# A minibinder against an Arthrobacter HPt domain

The target is an HPt (histidine phosphotransfer) domain-containing protein from Arthrobacter. Its site is a helical surface mixing hydrophobic, polar and charged side chains.

Target sequence: MSDRRISLSLVSVGTLRELSNQMGPDVCRQFVGNYMEMWDGRYSKLVSTLHMQDYPAALDVVLSIKISSHMAGADRLAKLAQHAEQLVHKQDQGGLVSMLESFRKCGEDTLHQLEQALPNV

Starting binder, 69 residues: SEEEAKERAKQLIERSKAALAEMPEPNPEFEEYLSELERMYRRAGGESDYEEAIFILEQLLLLIEAANQ

Predicted starting complex, target first:
């Protein structure tokens, strides 16, 4: 059965397969596992830096999310971080706060997809 | 410690620069990532900031080294 309206994947299996082919599946799993363990801390730091309106610190968190997500194949989360980066440069507090629920949900969904992908890399 | 983490991050930046210079073709994406990580390093205010940079730098260096082989 096929549903043509299913959302695009949050995780690029191709990126993970390439990482696994280049470095071996054990190193790939270790990298992705560390990435997943760090997500709650990164999200919490994003929330706290925006609450304090500490935009230099918020920029560091957003860049951390963008770069690490791209390396892990978490393309949707990397895109959210790229958009948030633009808003931080504008100091658009309302826009950034409005993105927090998207970050939380996308992060949770991304971690679930990574867990499903790891056994097959 | 903060001093140990700062020195480790600095060493990873230097290793990443050397590995990028060894690539047969320029990789603008890796260059941009390293540039952004250097910015984070210069702005780091404590041990946890350096540890965040170290995690990403270690993974970036692995990717650069894999691309060189």
């Amino acid at each position: 059965m096929s549903d043509r309206r299913i959302s695009l994947s949050l995780v690029s299996v191709g990126t993970l397969r390439e990482l696994s082919n280049q470095m071996g599946p054990d190193v790939c799993r270790q990298f992705v596992g560390n990435y997943m363990e760090m997500w709650d801390g990164r999200y919490s730091k994003l929330v706290s830096t925006l609450h304090m309106q500490d935009y230099p610190a918020a920029l560091d968190v957003v860049l951390s999310i963008k770069i690490s997500s791209h390396m892990a194949g978490a393309d949707r989360l990397a895109k959210l971080a790229q958009h948030a980066e633009q808003l931080v440069h504008k100091q658009d507090q309302g826009g950034l706060v409005s993105m927090l629920e998207s970050f939380r949900k996308c992060g949770e969904d991304t971690l679930h997809q990574l867990e499903q992908a790891l056994p097959n890399v | 410690s903060e001093e140990e983490a700062k020195e480790r991050a600095k060493q990873l930046i230097e290793r990443s620069k050397a590995a990028l210079a060894e690539m047969p073709e320029p990789n603008p994406e890796f260059e941009e990532y390293l540039s952004e990580l250097e910015r984070m390093y210069r702005r780091a205010g404590g041990e946890s900031d350096y540890e965040e940079a170290i995690f990403i730098l270690e993974q970036l260096l692995l990717l650069i080294e894999a691309a060189n082989q």

The binder lays its second and third helices across this surface, from target M23, F31, I67 and M71 to the charged R42, K45 and D60. All structures, and all gains, losses and neutral effects, are computed rather than measured. Every mutation is in the binder, and each mutant is compared with the reference, the best design so far.

## L60Y and L62K

Upon mutation to Y60 and K62, the complex is predicted to form as readily as before. Y60 still rests on target M71, and K62 lies against target M23, presumably through its aliphatic stem. Neither mutation is kept.

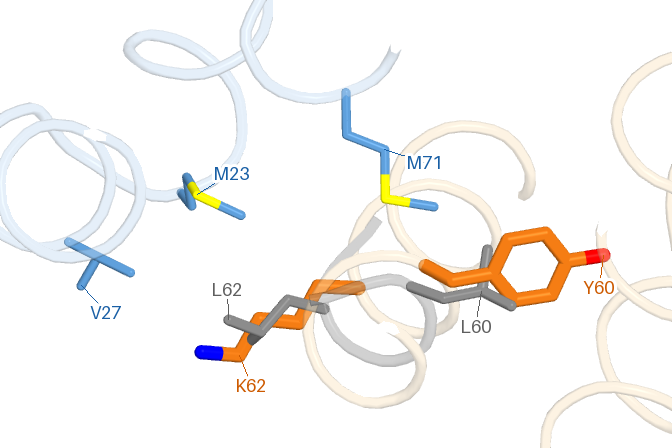
L60Y and L62K beside target M23, V27 and M71, with old side chains gray, new ones orange and target residues blue. Dashes in these pictures mark polar contacts in a single prediction; the text counts only contacts that most of the models share.

## R43K and A66Q

The R43K and A66Q substitutions together are neutral with respect to predicted affinity. Lysine gives up arginine's contact with target P56 but preserves the salt bridge to target D60, while glutamine meets target Q22 as alanine does. The reference stands.

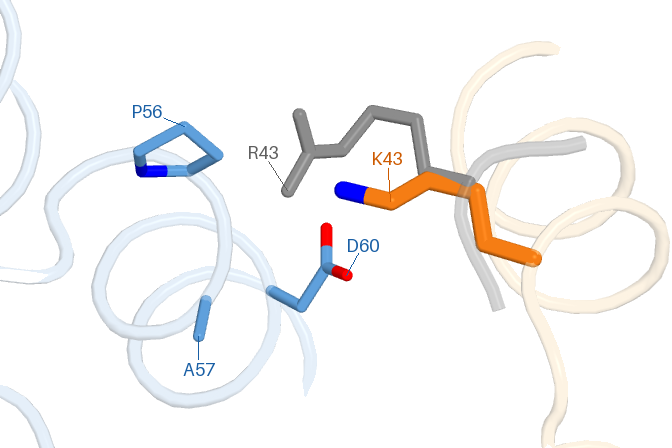
R43K with target P56, A57 and D60.

## R43L and E52Y

Applied to the reference, R43L with E52Y is predicted to disfavor binding. The mutant has no reliable placement on the target. It removes the charges that pair with target D60 and R42, a plausible cause, though the two effects cannot be separated. Both mutations are dropped.

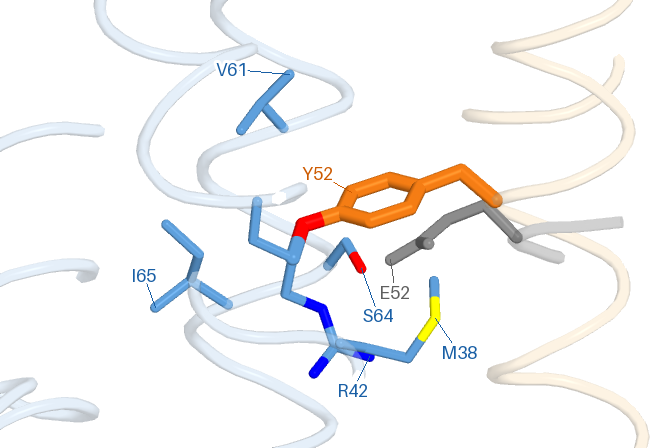
E52Y near target R42, V61 and S64.

## E52H

With E52H, the binder's predicted affinity rises sharply. Glutamate's salt bridge to target R42 and hydrogen bond to S64 give way to histidine packing on target V61. Further along, binder Q59 gains a hydrogen bond to the backbone of target F31, and binder L62 and L63 settle against its ring. The benefit may therefore come from how the whole helix sits. This mutant becomes the reference.

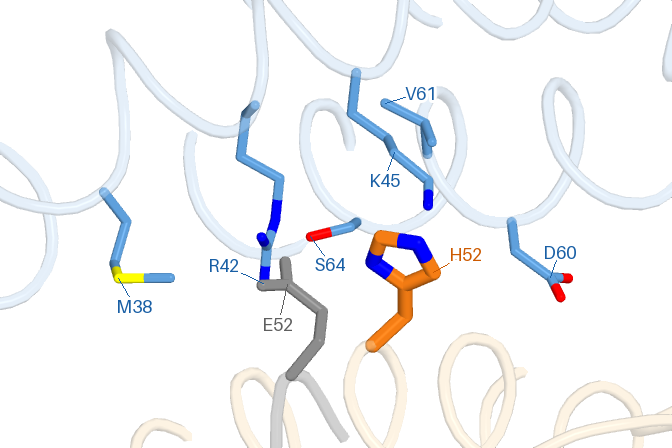
E52H among target R42, V61 and S64.

## Y33W

In terms of predicted binding, Y33W is a step backward. Tryptophan covers target I67, H70 and M71 but lacks tyrosine's hydrogen bond to H70. The newly gained contacts of binder Q59, L62 and L63 with target F31 also vanish, suggesting that the larger ring disturbs the neighboring helix. Tyrosine stays.

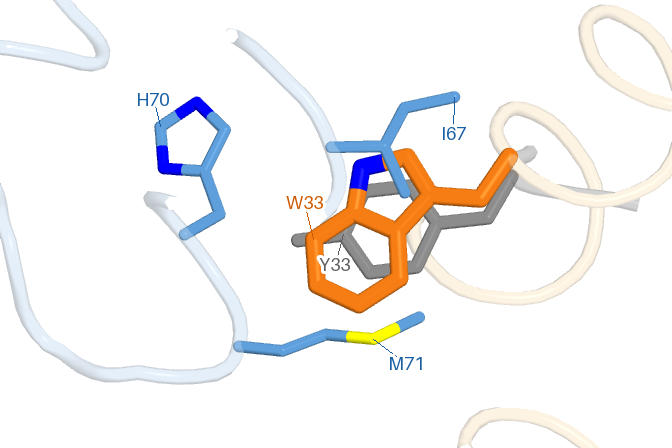
Y33W against target I67, H70 and M71.

## F55N

The F55N mutant is predicted to be a far better binder than the reference. Phenylalanine only packs against target M38 and R42. Asparagine keeps the M38 contact and hydrogen-bonds to target N34 and R42, so a small amide seems to suit these polar neighbors better than a ring. Binder Q59 also reaches target N34, although binder L62 leaves F31. N55 is carried forward.

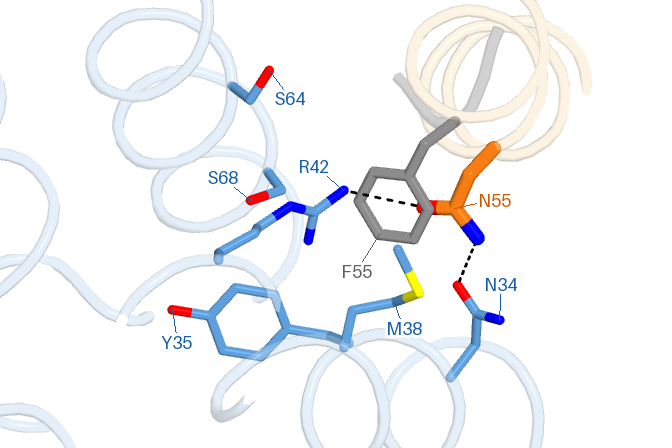
F55N with target N34, M38 and R42.

## E36Q and L37K

Upon introduction of E36Q and L37K, the modelled complex forms far less readily, and no dependable binding arrangement emerges. In the reference, both residues touch target I67, and E36 pairs with target K66. Losing that pair while bringing a charge up to a hydrophobic patch could explain the result, but neither mutation is tested alone. Both are discarded.

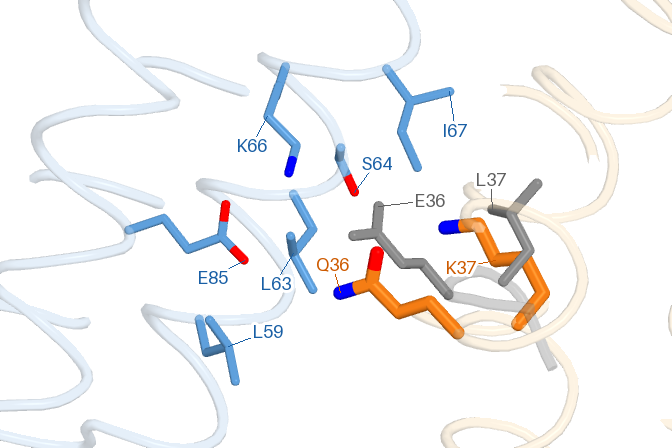
E36Q and L37K, overlaid on the earlier design's pose, near target K66, I67 and E85.

## I56L

The I56L substitution is neutral with respect to computed affinity. Leucine stays on target S64 and trades I67 for S68, an apparently even exchange between side chains of equal size. The reference keeps isoleucine.

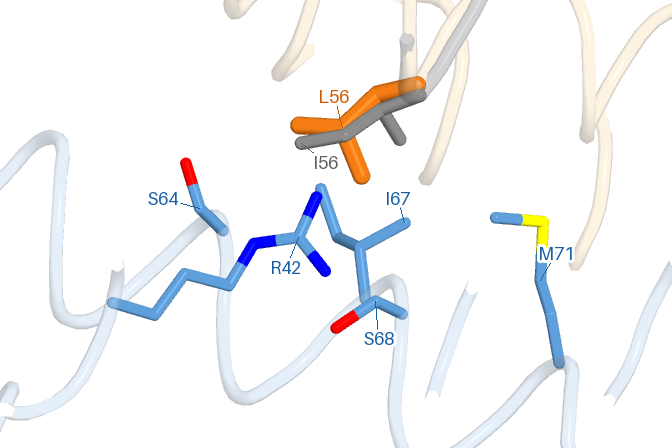
I56L beside target S64, I67 and S68.

## Y33M

Applied to the reference, Y33M is predicted to be binding-neutral. Methionine retains tyrosine's contacts with target I67 and M71 and adds H70, while binder E36 slips off I67. A flexible hydrophobic chain seems able to stand in for the ring, but the reference is unchanged.

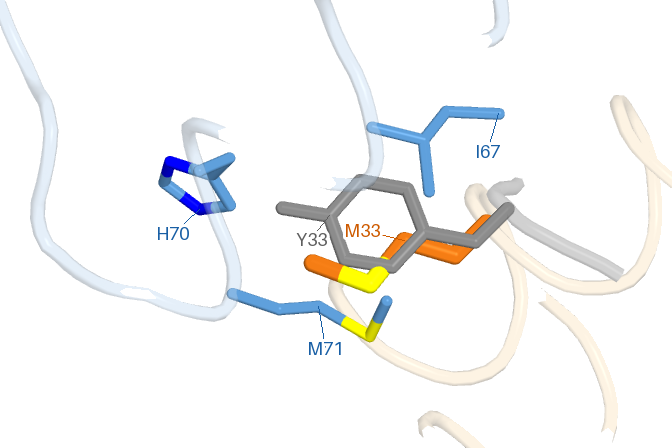
Y33M against target I67, H70 and M71.

## H52E and A53V

With H52E and A53V, predicted affinity rises. In the N55-bearing reference, H52 only grazes the target, and glutamate restores the salt bridge to target R42 and the hydrogen bond and packing with S64. Position 53 makes no lasting target contact as either residue, and binder E36 loses its pairing with target K66.

The contacts point to E52, though an indirect contribution from V53 cannot be excluded. Since leaving glutamate is favorable earlier, the preference at 52 appears to depend on its neighbors. Both mutations enter the reference.

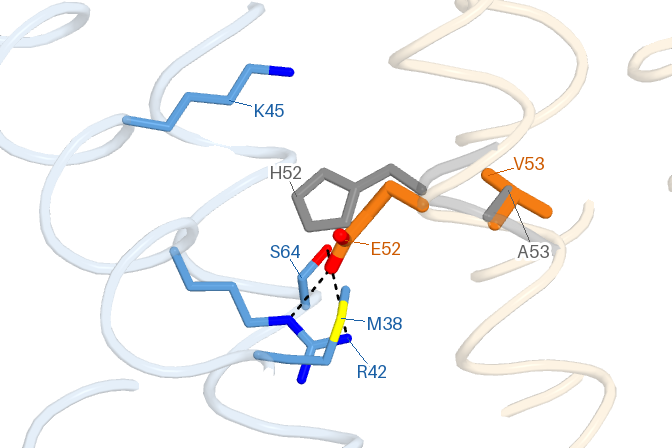
H52E and A53V with target R42, K45 and S64.

## E36I

In terms of predicted binding, E36I is neither a gain nor a loss. Isoleucine adds target L63 to the existing I67 contact, while binder Y33 loses target M71. The acid, now without a salt bridge, seems dispensable, though the reference retains it.

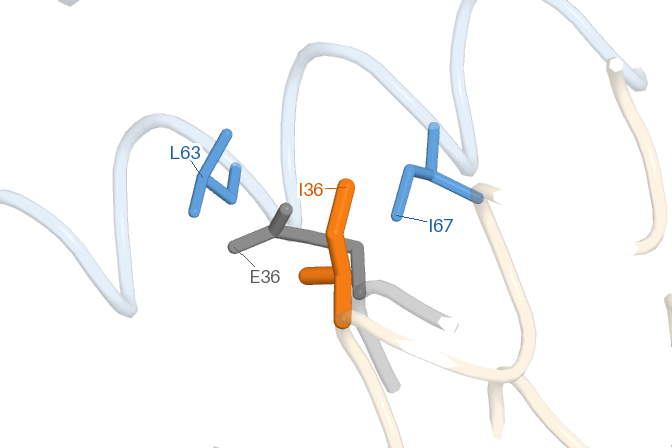
E36I against target L63 and I67.

## S48P

The S48P mutant is predicted to bind as well as the reference. Serine merely brushes target K45, and proline has no persistent target contact, so little is at stake. Serine remains.

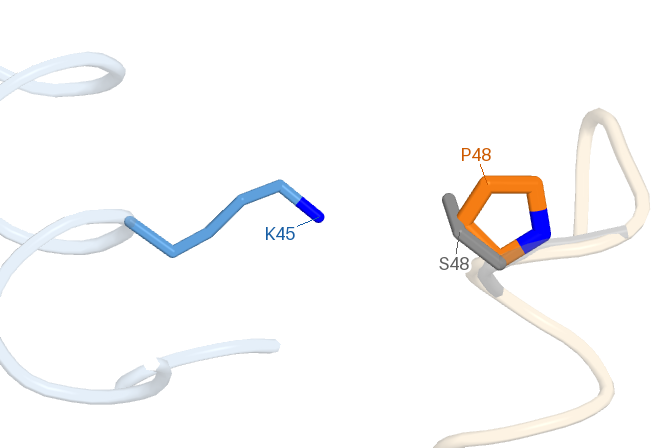
S48P near target K45.

## E36L and I56W

Upon mutation to L36 and W56, the complex is expected to form less readily. The binder shifts: L36 leaves target I67 for D60, L63 and S64, and W56 leaves it for M38 and R42 while still touching S64. Binder E52 loses its hold on target S64, and binder M40 its contact with target L63. New contacts from binder E29 and F30 around target H70 and M71 do not compensate. Tryptophan's bulk may drive the move, but it is not tested alone. Neither mutation is kept.

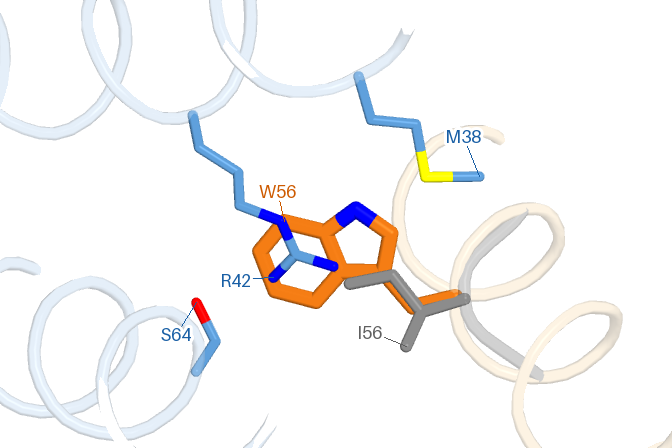
I56W with target M38, R42 and S64, the old binder overlaid on the new pose.

## L63I

The L63I substitution leaves predicted affinity unchanged. Isoleucine keeps target F31 and M71 and also reaches L19, while binder Y33 loses target M71. This hydrophobic patch appears to accept either isomer, and leucine stays.

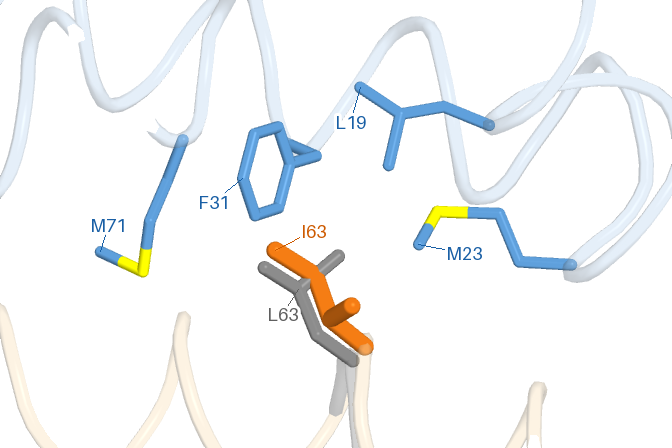
L63I among target L19, F31 and M71.

## S48M

Applied to the reference, S48M has no computed effect on binding. Serine's marginal contact with target K45 disappears, and the longer methionine finds no stable partner. It is not adopted.

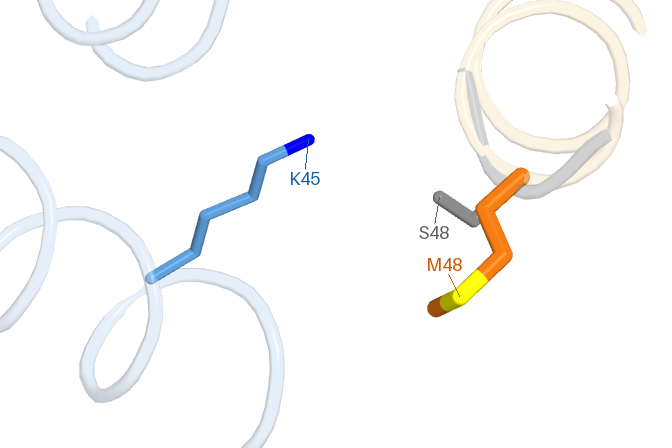
S48M near target K45.

## R43H

With R43H, predicted affinity holds steady. Histidine scarcely reaches target D60, so that salt bridge goes. However, binder E36 regains its pairing with target K66, and binder L37 and M40 pick up target I67 and S64, perhaps offsetting the loss. The reference keeps arginine.

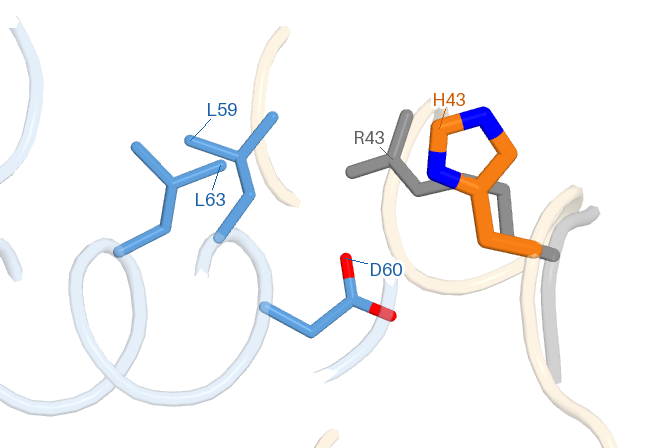
R43H near target L59, D60 and L63.

## E52L

In terms of predicted binding, E52L is a setback. Leucine packs on target V61 and S64 but can neither pair with R42 nor hydrogen-bond to S64. A new hydrogen bond from binder S48 to target K45 does not make up the difference. This single mutation supports a role for glutamate's polar contacts when N55 and V53 are present, and E52 is retained.

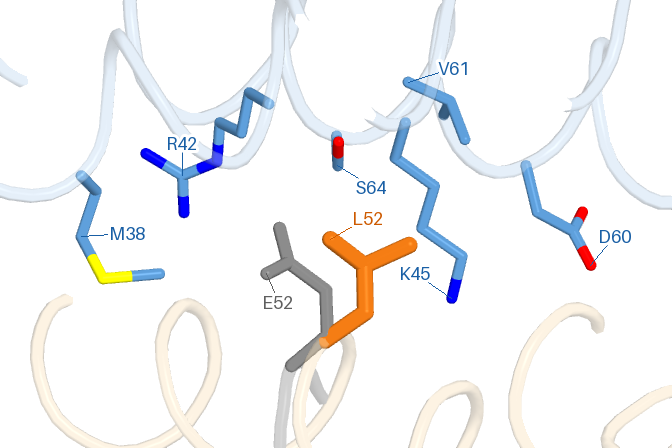
E52L among target R42, V61 and S64.

## E36R and R43K

The E36R and R43K mutant is predicted to be a poorer binder than the reference. R36 packs on target L63 and I67 and pairs with E85, but places its positive charge near target K66. K43 keeps the bridge to target D60 and adds a hydrogen bond to the P56 backbone, while binder M40 loses target L63. Because R43K is tolerated in an earlier pair, repulsion at 36 is the likelier cause, though unproven. Both are set aside.

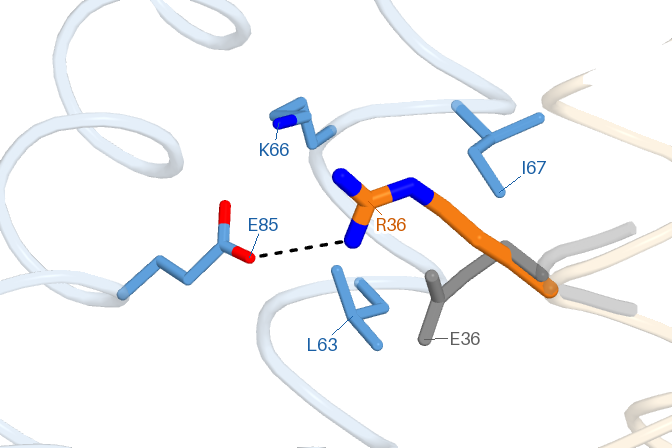
E36R beside target K66, I67 and E85.

## What this target favors

The best design is the H52E and A53V mutant. It differs from the start only by A53V and F55N and is predicted to bind far better.

Final sequence: SEEEAKERAKQLIERSKAALAEMPEPNPEFEEYLSELERMYRRAGGESDYEEVINILEQLLLLIEAANQ

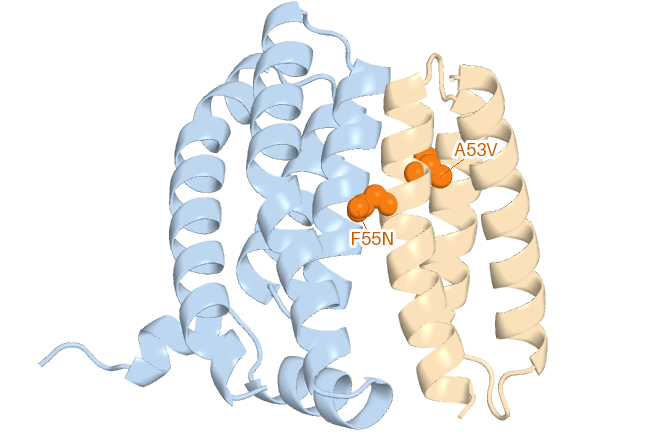
The final complex, with the target pale blue, the binder pale orange and side chains that differ from the start as orange spheres.

The predictions favor a polar cluster on the binder's third helix. A small amide at 55 hydrogen-bonds to target N34 and R42. Beside it, glutamate at 52, accompanied by V53, engages target R42 and S64, although histidine is preferred while 55 is phenylalanine. Binder Q59 bonds to the backbone of target F31, and binder D49 and R43 pair with target K45 and D60, the latter bridge being replaceable.

Around this cluster, the models favor hydrophobic side chains of moderate size: tyrosine or methionine at 33 over target I67 and M71, isoleucine or leucine at 56 against target S64, and leucine at 60, 62 and 63 over target F31 and M71. Binder M40 covers target L63. Position 36 accepts glutamate or isoleucine, and 48 tolerates varied side chains.

The predictions argue against tryptophan at 33 and leucine at 52. On the weaker evidence of paired mutations, they also discourage tryptophan at 56, positive charge at 36 or 37, and removing the charges at 43 and 52 together.